User: The target is a mitochondrial single-stranded DNA-binding protein from rosids: MAILVGKAGQTPLQKRLRSGRMVTLFSVGTGGIRNNRRPLDNEDPKEYANRSAVQWHRVTVYPENLGNIVMKHVSPGLSSVLYLEGNLETKIFTDPVTGLVRRIREVAIRRNGTFMIFFFHC
The starting binder is a nanobody: QVQLQESGGGLVQAGGSLRLSCAASGTNFELNDLGWYRQAPGKEREFVATIYHDGDTDYADSVKGRFTISRDNAKNTVYLQMNSLKPEDTAVYYCAVTSMLNLDKYYWGQGTQVTVSS

In silico complex, binder last:
Amino acid sequence: MAILVGKAGQTPLQKRLRSGRMVTLFSVGTGGIRNNRRPLDNEDPKEYANRSAVQWHRVTVYPENLGNIVMKHVSPGLSSVLYLEGNLETKIFTDPVTGLVRRIREVAIRRNGTFMIFFFHC
Amino acid sequence: QVQLQESGGGLVQAGGSLRLSCAASGTNFELNDLGWYRQAPGKEREFVATIYHDGDTDYADSVKGRFTISRDNAKNTVYLQMNSLKPEDTAVYYCAVTSMLNLDKYYWGQGTQVTVSS
Repeated sequence: MAILVGKAGQTPLQKRLRSGRMVTLFSVGTGGIRNNRRPLDNEDPKEYANRSAVQWHRVTVYPENLGNIVMKHVSPGLSSVLYLEGNLETKIFTDPVTGLVRRIREVAIRRNGTFMIFFFHC
Repeated sequence: QVQLQESGGGLVQAGGSLRLSCAASGTNFELNDLGWYRQAPGKEREFVATIYHDGDTDYADSVKGRFTISRDNAKNTVYLQMNSLKPEDTAVYYCAVTSMLNLDKYYWGQGTQVTVSS
């Protein structure tokens, strides 16, 4: 079980899986994970810092009722913070253009998961 | 709408270098995976390099060690540094972007010609 607190990155979308099941997808940005590798020989310090600024997470919501809440209330914007609990999962994806096999890390919100939105007032 | 504009192509002698640039607009750049692809006359478009939103990269075997992909999220730009160019690298080079949420949907640039003379 993983816990993420962060901001929405882009408008959520819904997709129908091959099973006929509807899932909701969105992204959550958290405080940056610093790259532990040293800078590349030709990399300036600004480029190095920029690629570590925000960590984006792919989130998949499997319960349809919770996914509908995400679609209604989550948008890329100010004054909202997302809290979620879900499973860290890896999906195998074969890219239809490149043929490359990719491991896609996601946070899967299932029956045992939680999603909440906090709105802030000043 | 996602728009991609490549630049930096041209004619270069074998052993030379070029740097391609691709400026993106109409999308949240830091959430996207970006790549370079090429198509030689009479051939299918082939994968060259990709840089993921987290900074990891993949290269085609034919360009490993010679080409370097990089990104500048502040400028919404992806680069391809091409060194030790060979005549076999002659092609139209395309920039492409995919969303981390919809991995099978590609947006393509118009392409830039790279010609390597022997």
Where do they meet?

Reply: The site spans target strands carrying the aromatic F26, W56 and F93 and the basic K15, R58, R102 and R105, plus loops at G9 to T11 and D95 to T98. Both chains are numbered sequentially, without an antibody scheme. All structures and outcomes here are predicted, not measured.

User: The first step changes the binder's Y to Q at position 52 and H to Y at position 53. Stronger binder, weaker binder, or no change?

Reply: A stronger binder is predicted. In CDR2, Y52 lies against target R102, whereas Q52 only grazes it. Y53 settles against target W56, which H53 hardly reaches, and binder D56 gains a salt bridge to target R105. The larger ring plausibly helps, though this step cannot separate the substitutions. Both enter the baseline, the design that further steps build on.

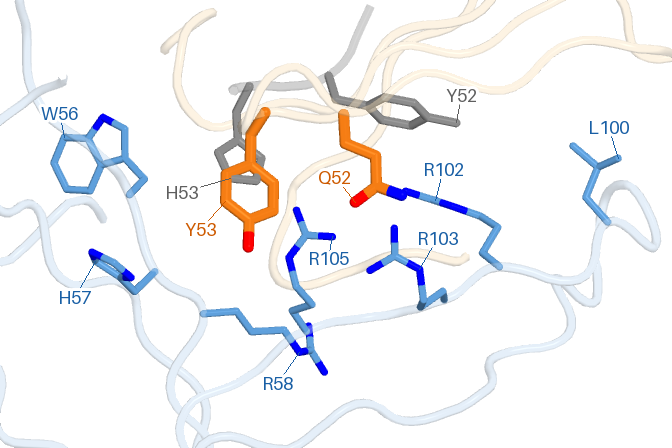
Y to Q at position 52 and H to Y at position 53 near target W56 and R102, with old side chains gray, new ones orange and target residues blue. Dashes in these pictures mark polar contacts in a single prediction; only those that persist from model to model count as bonds in the text.

User: Could Y to N at position 106 weaken the interaction?

Reply: Yes, it is expected to. In CDR3, Y106 hydrogen-bonds to target D95 and covers D95, V97 and T98. The small, polar asparagine only brushes D95, probably leaving that loop uncovered. Y106 stays.

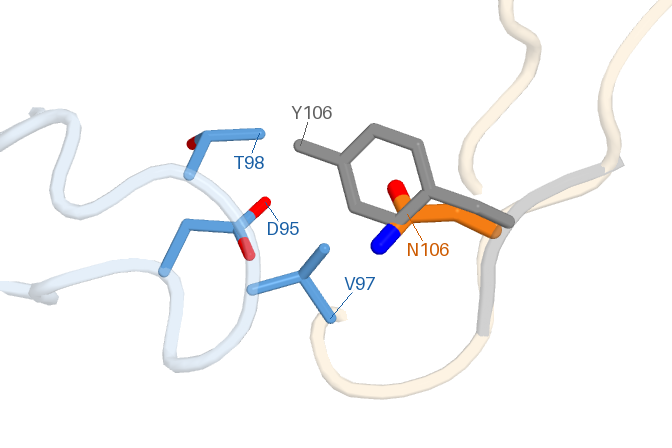
Y to N at position 106, with target D95, V97 and T98.

User: Tag D to V at position 33 plus Y to F at position 106: better, worse or tie?

Reply: Far worse, as modelled. CDR1 loses the salt bridge from D33 to target R102. F106 touches target P96 and V97 but lacks the hydroxyl that bonds to D95. Either substitution could be responsible, and neither is kept.

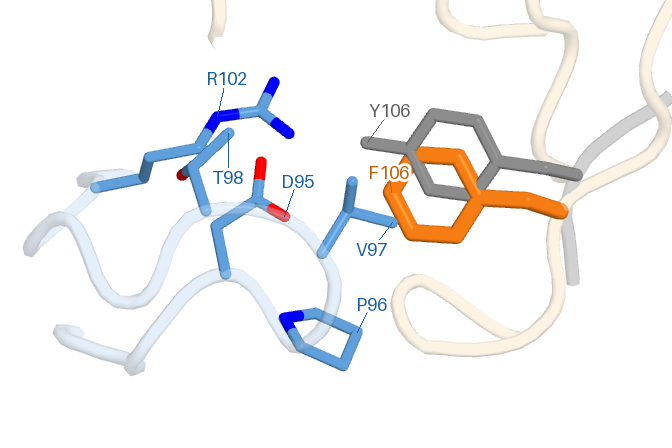
Y to F at position 106, with target D95, P96 and V97.

User: Your verdict on Y to I at position 106: tighter, looser or the same?

Reply: About the same predicted binding. Isoleucine loses the bond to target D95 and only skims V97, so the contacts do not explain the tie. Since asparagine fares worse, hydrophobic character may matter more than that bond. The baseline keeps Y106.

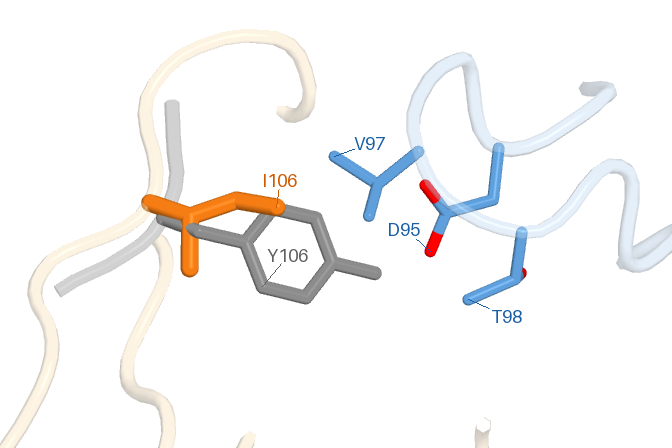
Y to I at position 106, with target D95, V97 and T98.

User: Tell me what D to N at position 54 does to affinity.

Reply: It raises predicted affinity. D54 in CDR2 forms a salt bridge with target R105, while the neutral N54 scarcely meets it. That loss does not explain a gain, although binder D56 also pairs with R105 and may make a second acid unnecessary. N54 joins the baseline.

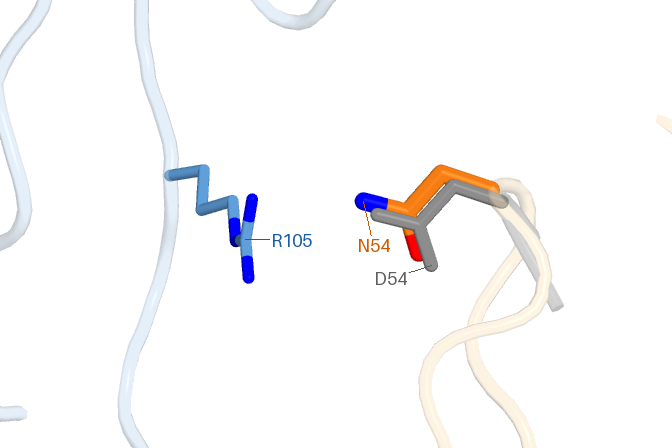
D to N at position 54, with target R105.

User: How would you sort Y to D at position 106: stronger, weaker or unchanged?

Reply: Much weaker, by prediction. Aspartate gives up tyrosine's bond to target D95 and most of its contact with V97. It also brings negative charge toward D95, which may explain a larger drop than with asparagine. It is discarded.

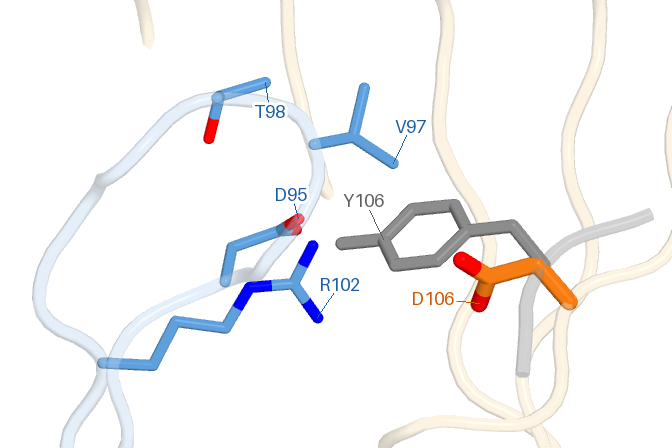
Y to D at position 106, with target D95 and V97.

User: Could D to L at position 56 with L to F at position 101 weaken binding?

Reply: Yes, a large loss is predicted. In the baseline, binder D56 pairs with target R105, and L101 in CDR3 nestles among target Q10, L13, L25 and F26. The variant cannot be placed reliably, so lost charge pairing and crowding are only guesses. Neither substitution is kept.

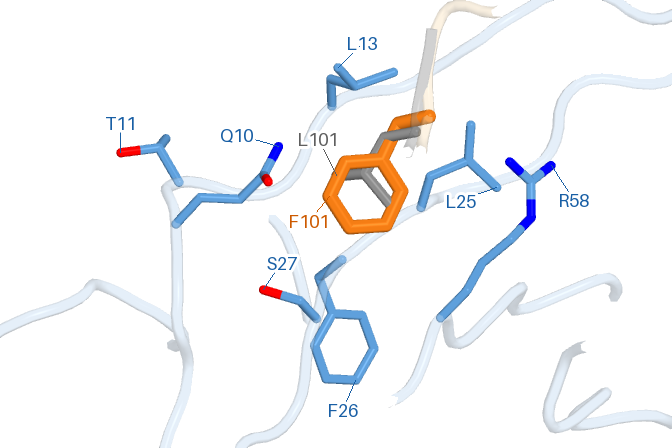
L to F at position 101, with target Q10, L13, L25 and F26.

User: Better, worse or tie for L to N at position 31 with L to P at position 103?

Reply: Far worse in the prediction. L31 in CDR1 rests on target G9, Q10 and W56; N31 loses G9 but adds hydrogen bonds to Q10 and S27. P103 in CDR3 retains leucine's contacts with target F93 and I104. Elsewhere, CDR2 loses its links to target R103 and R105. Burying a polar group or constraining the loop with proline could each be costly. The baseline stands.

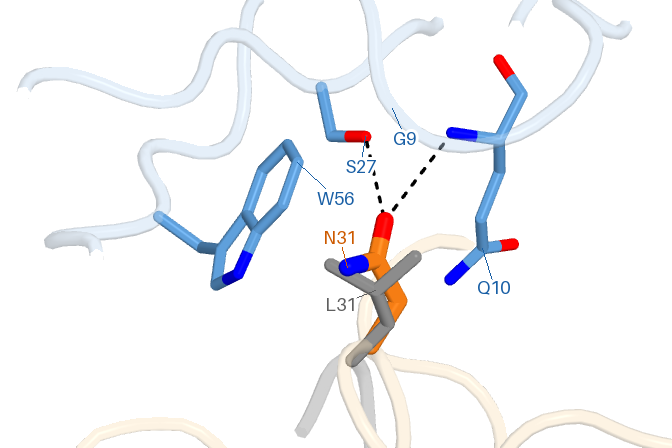
L to N at position 31, with target G9, Q10, S27 and W56.

User: Is binding tighter, looser or the same with D to P at position 33?

Reply: Much looser, as computed. The salt bridge to target R102 disappears, and proline makes no lasting contact. Both variants lacking D33 fare badly, suggesting that the charge pair matters, though proline may also distort CDR1. D33 stays.

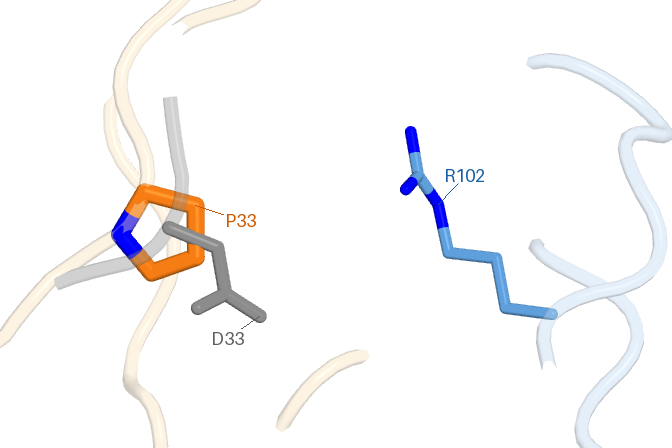
D to P at position 33, with target R102.

User: What does D to E at position 104 do to affinity?

Reply: It leaves predicted affinity about unchanged. D104 in CDR3 pairs with target K15 and touches P96. The longer glutamate keeps P96 and trades the salt bridge for contact with F93, perhaps an even exchange. D104 remains.

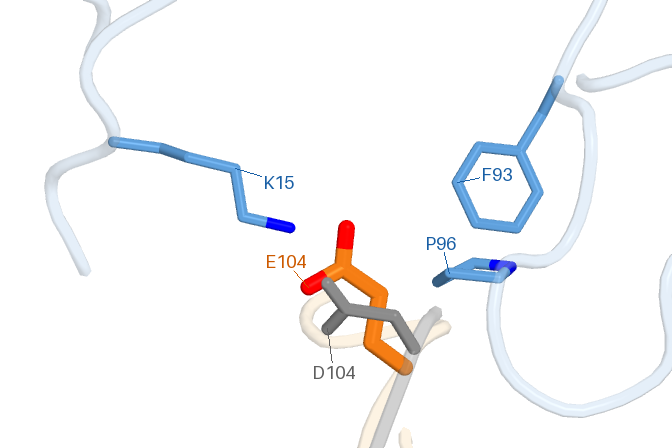
D to E at position 104, with target K15, F93 and P96.

User: Which bin takes L to I at position 103: stronger, weaker or no change?

Reply: No real change is expected. These similarly sized hydrophobic residues both lie against target F93 and I104, so the different branching seems unimportant. The baseline is unaltered.

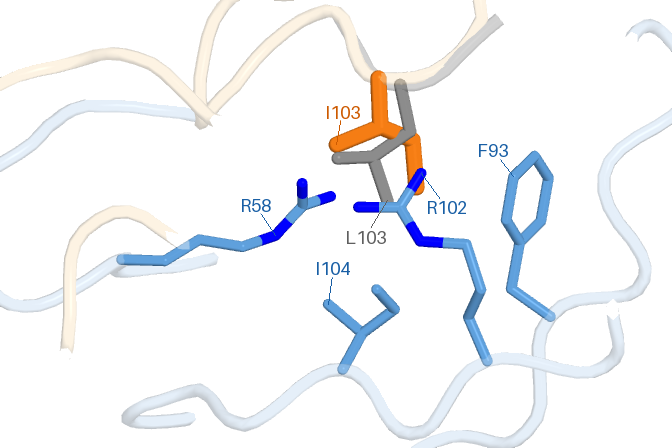
L to I at position 103, with target F93 and I104.

User: Might Q to D at position 52 weaken the interaction?

Reply: Yes, that is the prediction. In the current baseline, Q52 hydrogen-bonds to the backbone of target R103. Aspartate holds no steady contact, probably because it is shorter and lacks glutamine's hydrogen-bond donor. Nearby arginines do not guarantee that an acid helps. Q52 stays.

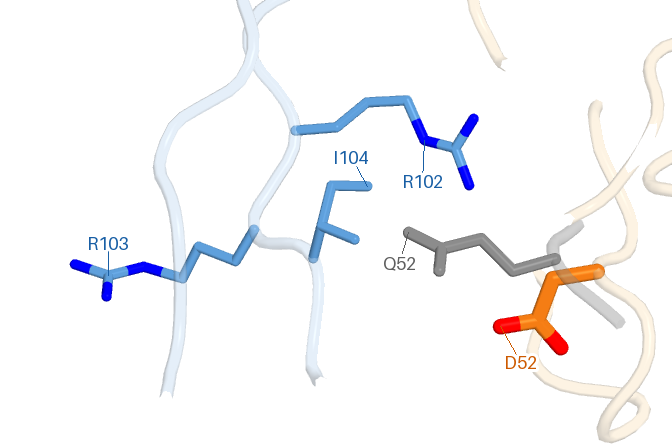
Q to D at position 52, with target R102, R103 and I104.

User: Tag Y to A at position 53 as better, worse or tie.

Reply: Worse, as modelled. Alanine hardly reaches target W56, where tyrosine rests, and binder Q52 loses its bond to target R103. This supports a role for the large ring, so Y53 is retained.

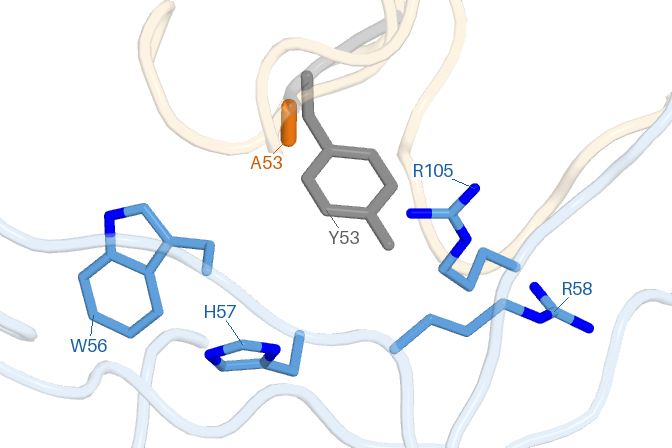
Y to A at position 53, with target W56 and R58.

User: What is the verdict on L to Q at position 101: tighter, looser or the same?

Reply: Much looser predicted binding. Glutamine adds hydrogen bonds to target T11 and S27, but loses leucine's packing against L13 and L25 and the backbone bond to R58. Polar bonds apparently cannot replace the fit against this hydrophobic patch. Binder L101 stays.

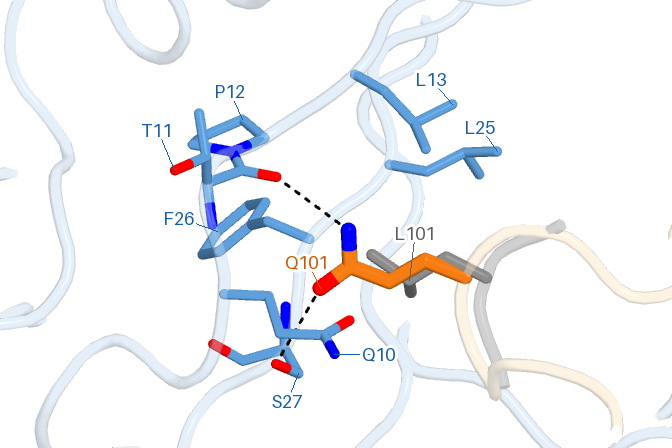
L to Q at position 101, with target T11, L13, L25 and S27.

User: Tell me how L to D at position 103 affects affinity.

Reply: It raises computed affinity. Leucine's packing against target F93 and I104 is lost, and aspartate merely grazes L13. However, binder N102 now touches target F93, hydrogen-bonds to R58 and holds K15 through its own backbone instead of its side chain. The gain may come from this rearrangement of CDR3. D103 enters the baseline.

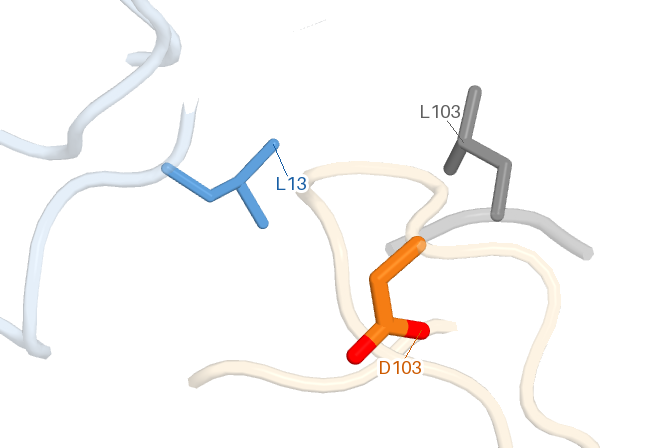
L to D at position 103 near target L13, with the old binder laid onto the new pose.

User: Sort M to F at position 100: stronger, weaker or no change?

Reply: Far weaker, by prediction. M100 in CDR3 fits against target S27, W56 and R58, with a backbone bond to R58. Phenylalanine gains H57 but loses W56 and that bond. The pose shifts, and binder Q52 and Y53 lose their hydrogen bonds. A rigid ring probably cannot fit where flexible methionine does. M100 stays.

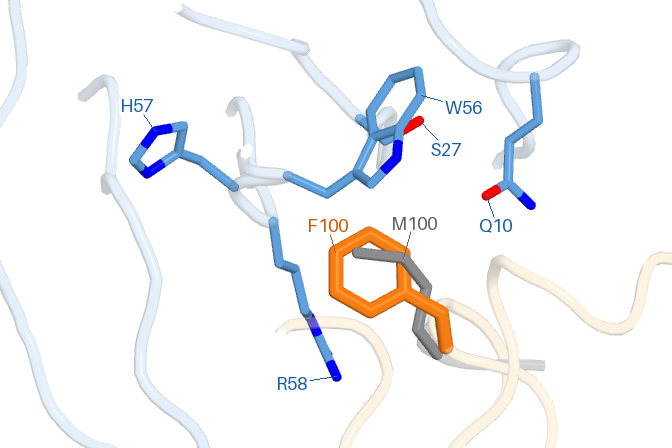
M to F at position 100, with target S27, W56, H57 and R58.

User: Could L to Q at position 101 with N to W at position 102 weaken binding?

Reply: Yes, a steep drop is predicted. Binder L101 normally covers the patch around target L25, while N102 links target K15, R58 and F93. No dependable pose emerges to show the new contacts. Q101 alone is damaging on the earlier baseline, so tryptophan's share is unknown. Both are dropped.

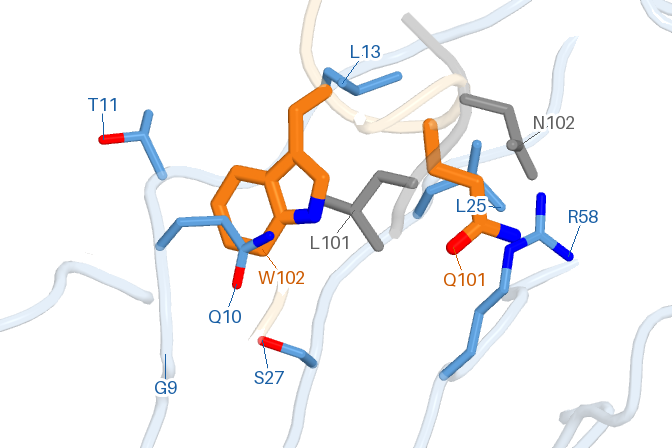
L to Q at position 101 and N to W at position 102, laid onto the earlier design's pose near target L13, L25 and R58.

User: Is Q to Y at position 52 better, worse or a tie?

Reply: Far worse, as computed. Restoring tyrosine recovers contact with target R102 but removes glutamine's bond to the R103 backbone. Binder Y53 also loses its bond to the backbone of target R58. Q52 thus appears to contribute in its own right on this baseline, and it stays.

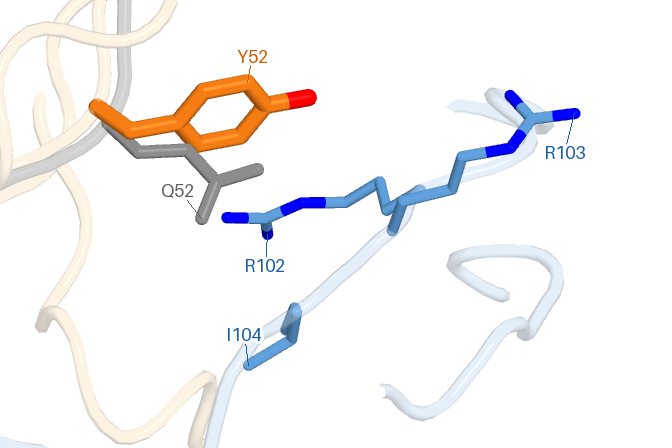
Q to Y at position 52, with target R102, R103 and I104.

User: Which design comes out best overall?

Reply: It combines Y to Q at position 52, H to Y at position 53, D to N at position 54 and L to D at position 103. It is predicted to bind far better than the start, with a confidently modelled interface.
Its sequence is: QVQLQESGGGLVQAGGSLRLSCAASGTNFELNDLGWYRQAPGKEREFVATIQYNGDTDYADSVKGRFTISRDNAKNTVYLQMNSLKPEDTAVYYCAVTSMLNDDKYYWGQGTQVTVSS

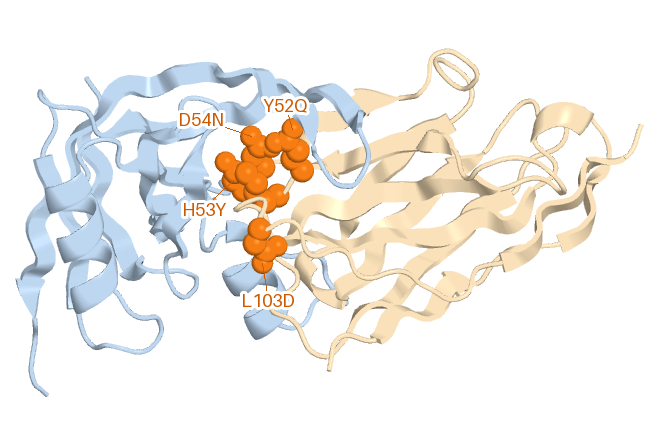
The final complex, with the target pale blue, the binder pale orange and side chains that differ from the start as orange spheres.

User: What does this target want from a binder?

Reply: The predictions favor a hydrophobic CDR3 center, with flexible M100 against target W56 and R58 and L101 against target L13, L25 and F26. They favor an acid at binder position 33 for target R102, glutamine at 52 for the R103 backbone, and a large aromatic at 53 for W56. Binder D56 pairs with target R105 and binder L31 rests on W56, though neither is tested alone.

On the binder, neutral asparagine is preferred at 54 and aspartate at 103, the latter perhaps by letting N102 engage. Position 106 accepts tyrosine or isoleucine, and 104 accepts either acid. The predictions disfavor proline at 33, tyrosine or aspartate at 52, alanine at 53, phenylalanine at 100, glutamine at 101, and small polar or acidic residues at 106.